Student: The target is a DUF1652 domain-containing protein from Pseudomonas: MTTPRMIANSFRNYLAGYDCLVSISDTHEVTLQFSSHVNPQENITIPGVALDLLANDEAVRRMSEVLHDEFALLLAGARRTPRIGRACS

The starting nanobody, numbered sequentially rather than by an antibody scheme, is: QWQLVESGGGLVQAGGSLRLSCTASGFDLIYYRVGWYRQTAGNEREWVAFITSDGSTNYADSVKGRFTISRDNAKNTVYLQMNSLKPEDTAVYYCAAGFFETHWGSWGQGTPVTVSS

Here is the predicted structure of the unmutated complex.
């Protein structure tokens, strides 16, 4: 059985430079929270993650490759909101 | 390369329906939240709806009960079913994928929707 702790440990293996907190709600909704080691005030929350994408170490590795690319673009300032940000989380 | 292609727009009378599609190539939508946005001339893009990777949906108040967002991961596609269309729904519709709505990887040219009285 894959636990939030096991998932977080897998992310630490593949996403150097971030701490990860994994939350699974009573309704099995998964939220990932990442904190940068370099800038701990930068927090990235990804709610609504399909549990199948985190089912084992290989799944987490694949997810981490996607996240690595997205985090790199965000840090480089290459990402932007569509307009003046109206966030919907 | 990474692309999102919107389709399904057109001209429709008030009260009618359209289904928009947003298909990804070059990357897997399964990891991403996908949102629909719309824009009228001279205005900022307005958020319409999003769907998460686990299938949870959210809607702007202006479209609740009339629009339904869904995803078909096998086809790498997200749909927006728009029913009971009103003239104020007239806009160019864009889809976007990201891990949070304010974070986009690709936008197409949009698909125009015109709702006549």
């Amino acid at each position: 059985m894959t636990t939030p702790r096991m998932i977080a440990n897998s992310f630490r293996n593949y996403l150097a430079g971030y701490d990860c907190l994994v939350s699974i709600s009573d309704t099995h909704e998964v939220t990932l929270q990442f904190s940068s080691h370099v800038n701990p005030q930068e927090n990235i929350t990804i709610p609504g993650v399909a549990l199948d994408l985190l089912a084992n170490d290989e799944a987490v590795r694949r997810m981490s490759e996607v996240l690595h690319d997205e985090f790199a673009l965000l840090l480089a300032g290459a990402r932007r909101t569509p307009r003046i940000g109206r966030a919907c989380s | 390369q990474w692309q999102l292609v919107e389709s399904g727009g057109g001209l429709v009378q008030a009260g009618g329906s359209l289904r928009l599609s947003c298909t990804a190539s070059g990357f897997d939508l399964i990891y991403y939240r996908v949102g629909w946005y719309r824009q009228t001339a001279g205005n900022e893009r307005e958020w319409v709806a999003f769907i998460t990777s686990d299938g949870s949906t959210n809607y702007a108040d202006s479209v609740k009960g009339r629009f339904t967002i869904s995803r078909d991961n096998a086809k790498n596609t997200v749909y927006l079913q728009m029913n009971s269309l009103k003239p104020e729904d007239t806009a160019v519709y864009y889809c976007a994928a990201g891990f949070f709505e304010t974070h986009w990887g690709s936008w197409g040219q949009g698909t125009p929707v015109t709702v006549s009285s």

How does it sit?

Tutor: In CDR1, the binder's I30, Y31 and Y32 cover the target's helical residues L53, M63, V66 and E70. CDR2 lies along the target strand at G48 and A50. In CDR3, F99 and F100 reach a largely hydrophobic surface between strand and helix, while framework residues meet the target's tail. These structures and all effects on binding come from a predictive model and are not measurements.

Student: What does I to A at position 30 of the binder do?

Tutor: It is expected to hurt badly. I30 rests against the target's L53, and with alanine the model finds no reliable placement for the binder. A methyl group is probably too short to keep that hydrophobic contact. The start remains the template, the best design so far, on which each round builds.

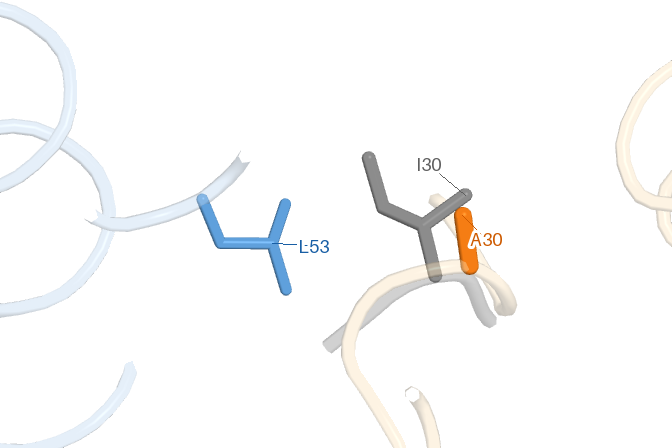
I to A at position 30, overlaid on the template's pose beside target L53, with the old side chain gray, the new one orange and the target blue. Only one of the repeated predictions is pictured each time, with dashes for its possible hydrogen bonds; the description keeps to bonds found in a majority of the models.

Student: And Y to Q at position 31, with E to S at position 101?

Tutor: Together they should hurt greatly. Y31 spans the target's L53, M63 and V66, whereas E101 only grazes the tail. The variant has no dependable pose. Losing the ring seems the likelier cause, though the mutations are not separated.

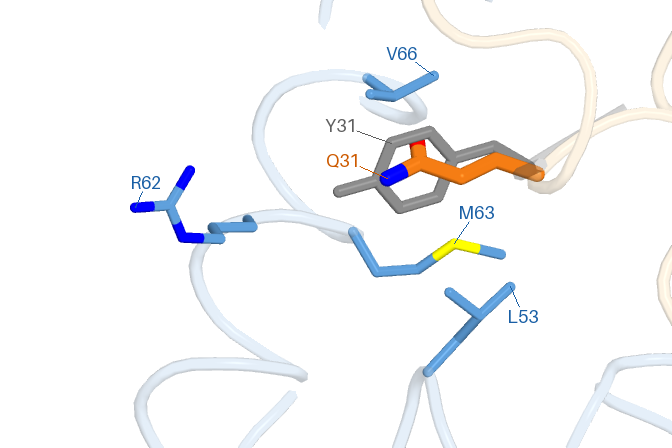
Y to Q at position 31, overlaid near target L53, M63 and V66.

Student: What about S to F at position 53 and T to L at position 102?

Tutor: Expect them to hurt severely. S53 hydrogen bonds to the target backbone at G48 and A50, while T102 merely brushes the target's T81. The new pose is uncertain. Phenylalanine may crowd the strand, but either mutation could be responsible.

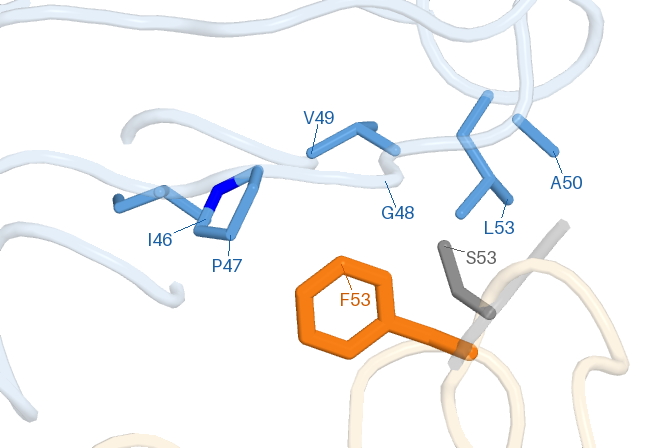
S to F at position 53, beside target G48, V49 and A50.

Student: How does G to S at position 105 fare?

Tutor: It is expected to make little difference, so the template stays. Glycine scarcely meets the target's R79, and serine hydrogen bonds to its E70. However, the binder shifts, parting H103 from target R79 and W104 from target T81, which may cancel the gain.

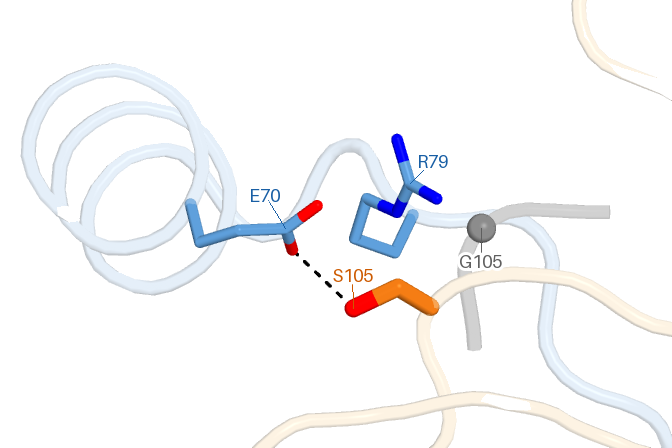
G to S at position 105, with target E70 and R79.

Student: And F to H at position 99?

Tutor: That is predicted to hurt a great deal. F99 lies against the target's I46, V66, L67 and E70, and histidine leaves no convincing pose. Its polar ring presumably suits this mostly oily patch poorly.

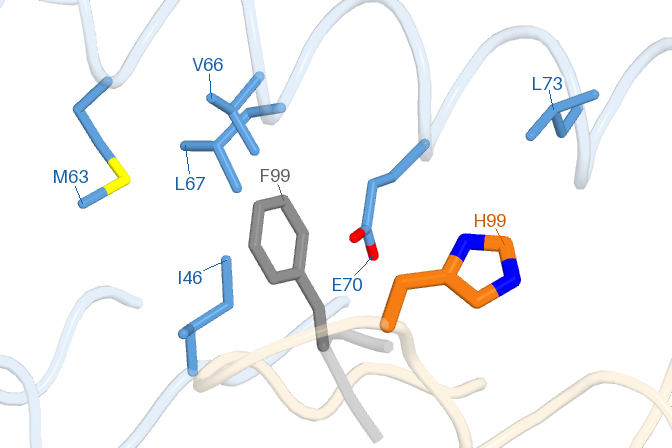
F to H at position 99, among target I46, V66, L67 and E70.

Student: What about F to V at position 99?

Tutor: Valine is expected to help, and this variant becomes the template. It keeps the target's I46 and E70 but gives up V66 and L67. As the binder shifts, R33 meets target P47, and E101 settles against target T45 with a hydrogen bond between their backbones. H103 leaves target R79, and W104 leaves target T81. The smaller side chain may let CDR3 align with the strand.

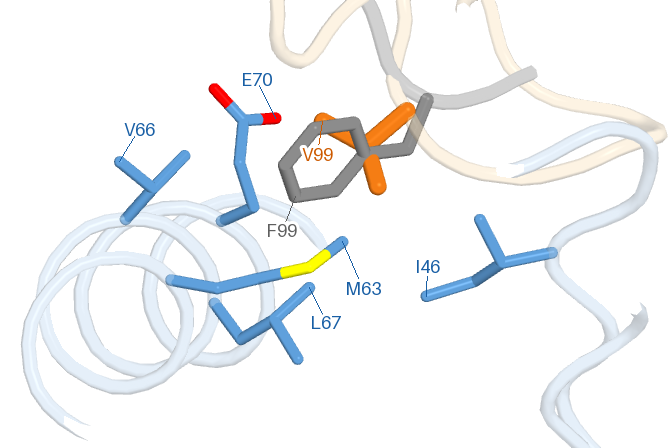
F to V at position 99, among target I46, V66, L67 and E70.

Student: What follows from F to N at position 100?

Tutor: It should hurt sharply. In the current template, F100 contacts the target's I44, I46, E70, F71 and L74. With asparagine, the binder cannot be placed reliably, plausibly because a small amide cannot cover so hydrophobic a surface.

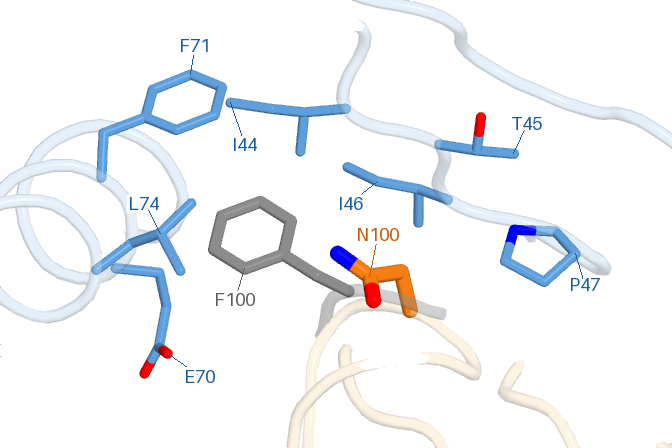
F to N at position 100, overlaid near target I44, I46, F71 and L74.

Student: And Y to V at position 31, with T to S at position 52?

Tutor: The pair is expected to hurt heavily, and the pose becomes unclear. Both mutations shrink contacting side chains: Y31 on the target's L53, M63 and V66, and T52 on its G48. Either loss could matter.

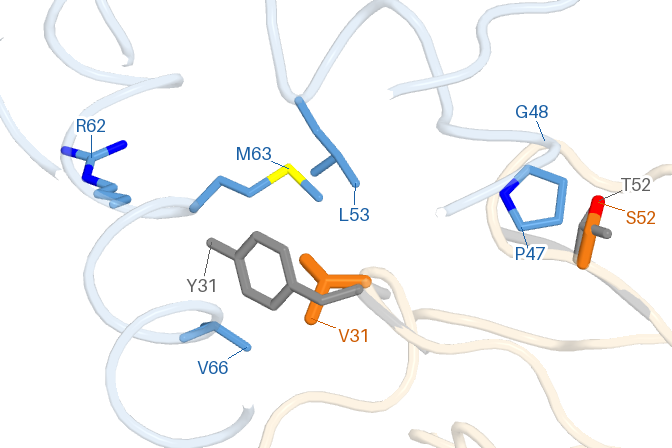
Y to V at position 31 and T to S at position 52, overlaid near target G48, L53, M63 and V66.

Student: How about Y to F at position 31, with H to G at position 103?

Tutor: This round is also predicted to hurt badly, with no trustworthy pose. Position 31 keeps a ring for the target's L53, M63 and V66 but loses its hydroxyl. Glycine removes the side chain touching target L74 and may loosen CDR3. This round alone cannot apportion the blame.

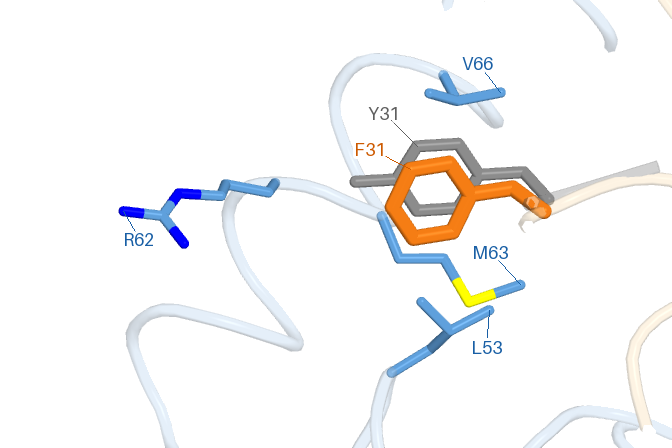
Y to F at position 31, overlaid near target L53, M63 and V66.

Student: What does D to E at position 54 do?

Tutor: It is expected to hurt. D54 touches the target's G48 and A50. Glutamate keeps A50 and the backbone bond to G48, but presses against the target's E29, where the two negative charges probably repel. The pose shifts, so V99 gains target L67 and R33 loses target P47.

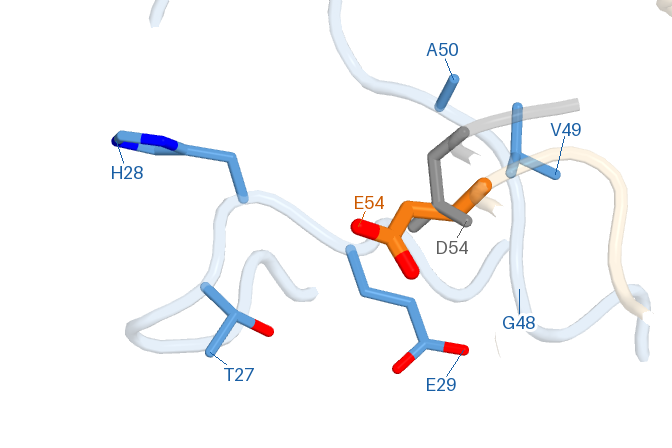
D to E at position 54, beside target E29, G48 and A50.

Student: And Y to V at position 31, with F to K at position 100?

Tutor: Expect these to hurt greatly. Valine removes the ring from the target's L53, M63 and V66, while lysine brings a charge to the position facing its I44, F71 and L74. No credible pose emerges, and both mutations may contribute.

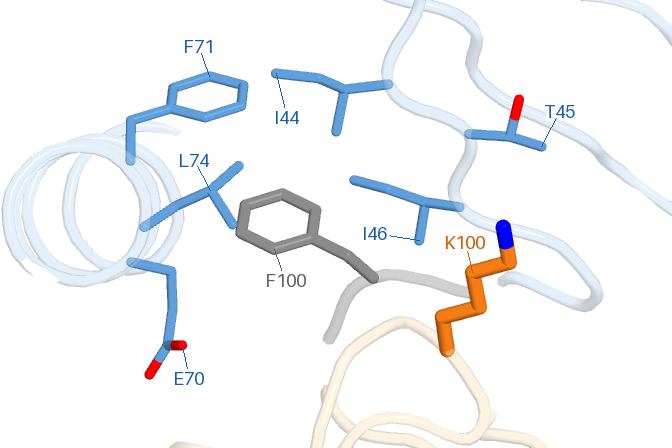
F to K at position 100, overlaid near target I44, I46, F71 and L74.

Student: What about F to I at position 100?

Tutor: Isoleucine is expected to help, and it joins V99 in the template. In a shifted pose it keeps the target's I44, E70, F71 and L74, but loses I46. A branched hydrophobic side chain apparently suffices, although the contacts do not explain the gain.

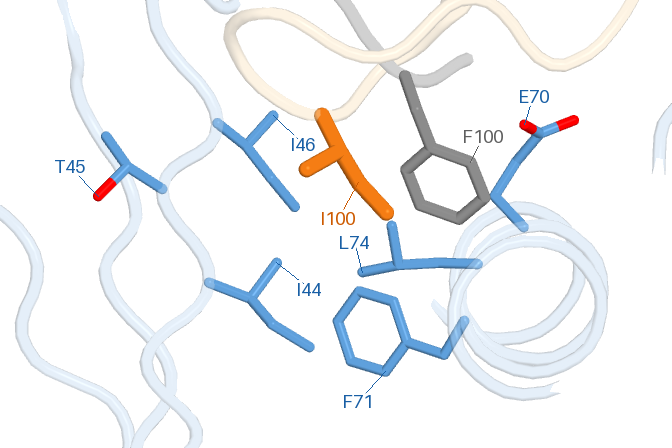
F to I at position 100, among target I44, E70, F71 and L74.

Student: And V to Y at position 99?

Tutor: It should hurt severely. Tyrosine keeps valine's contacts with target I46, L67 and E70, adding M63 and a backbone hydrogen bond to E70. Yet the binder moves, Y32 loses its hydrogen bond to E70, and E101 comes away from target T45. The bulky ring seems to gain local contact at its neighbours' expense.

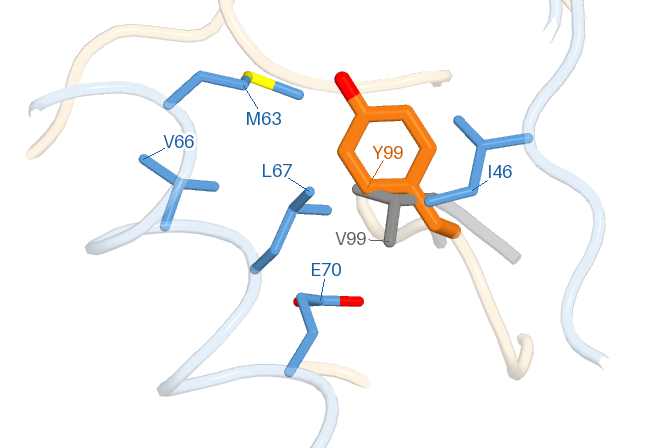
V to Y at position 99, among target I46, M63, L67 and E70.

Student: How do I to A at position 100 and H to I at position 103 fare?

Tutor: They are predicted to hurt a great deal, leaving the pose unresolved. I100 covers the target's I44, E70, F71 and L74, and H103 also meets L74. Alanine may be too small for that surface, though its effect is not isolated.

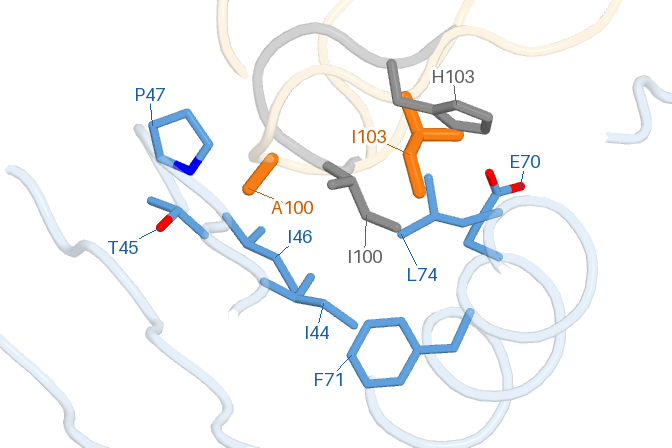
I to A at position 100 and H to I at position 103, overlaid near target I44, F71 and L74.

Student: What about D to A at position 54, with G to T at position 105?

Tutor: The combination is expected to help, and both enter the template. Alanine removes a negative charge near the target's E29 and rests against it, retaining the contact with A50 and the backbone bond to G48. The binder's T52 and S56 now hydrogen bond to E29, and I100 regains target I46. Where glycine made only glancing contacts, T105 lies against target E70 and hydrogen bonds to it. Relieved repulsion and the added contacts may both count, so neither mutation gets sole credit.

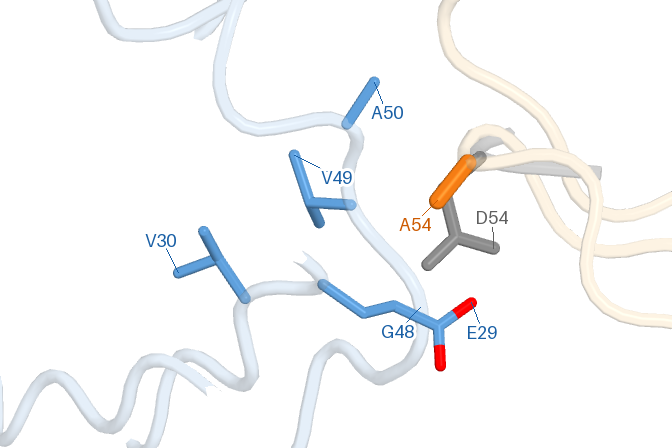
D to A at position 54, beside target E29, G48 and A50.

Student: And Y to F at position 31 alone?

Tutor: The expected effect is about neutral, so the template keeps tyrosine. Phenylalanine holds the target's L53, M63 and V66 and adds R62. The hydroxyl seems dispensable, which casts suspicion on glycine at position 103 in the earlier pair, although that round used a different template.

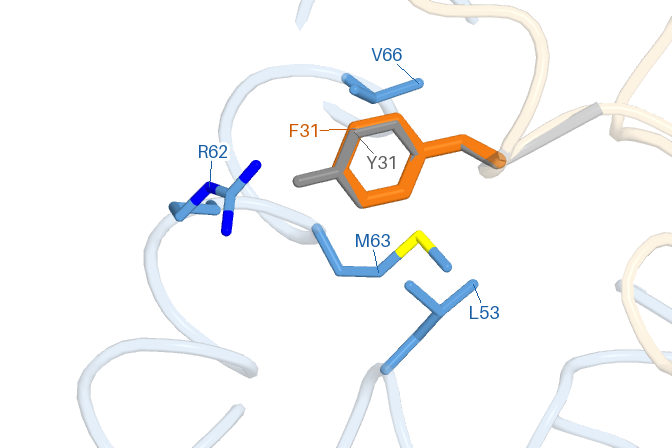
Y to F at position 31, among target L53, R62, M63 and V66.

Student: Which design ranks highest overall?

Tutor: The one carrying V99, I100, A54 and T105, which is predicted to bind far better than the start, with a confidently modelled interface: QWQLVESGGGLVQAGGSLRLSCTASGFDLIYYRVGWYRQTAGNEREWVAFITSAGSTNYADSVKGRFTISRDNAKNTVYLQMNSLKPEDTAVYYCAAGVIETHWTSWGQGTPVTVSS

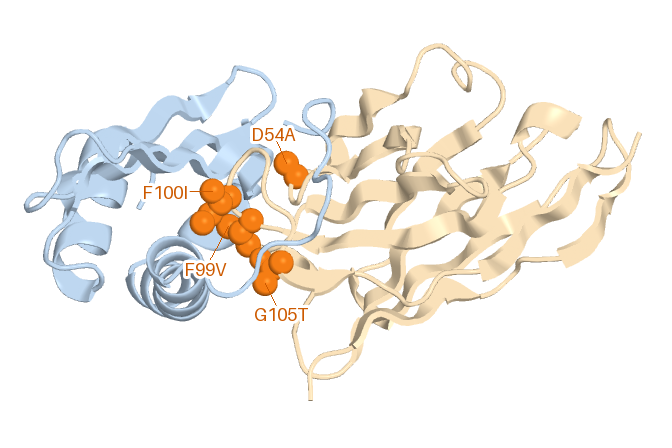
The whole final complex, with the target pale blue, the binder pale orange and side chains that differ from the start as orange spheres.

Student: So what does this target want from a binder?

Tutor: The predictions favor hydrophobic cover for the target's L53, M63 and V66, supplied by isoleucine at binder position 30 and an aromatic ring at 31. Between strand and helix they favor branched aliphatic side chains, valine at 99 and isoleucine at 100, over phenylalanine. Around this core, the preferred design makes backbone hydrogen bonds from positions 53 and 54 to target G48 and from 101 to target T45. It also offers neutral hydroxyls to the target's acids: T52 and S56 to E29, and Y32 and T105 to E70.

The predictions argue against alanine at 30, histidine or tyrosine at 99, a polar side chain at 100, and an acid at 54 that reaches toward target E29. Less certainly, since the evidence comes from paired mutations, they discourage losing the ring at 31, adding bulk at 53 or replacing H103.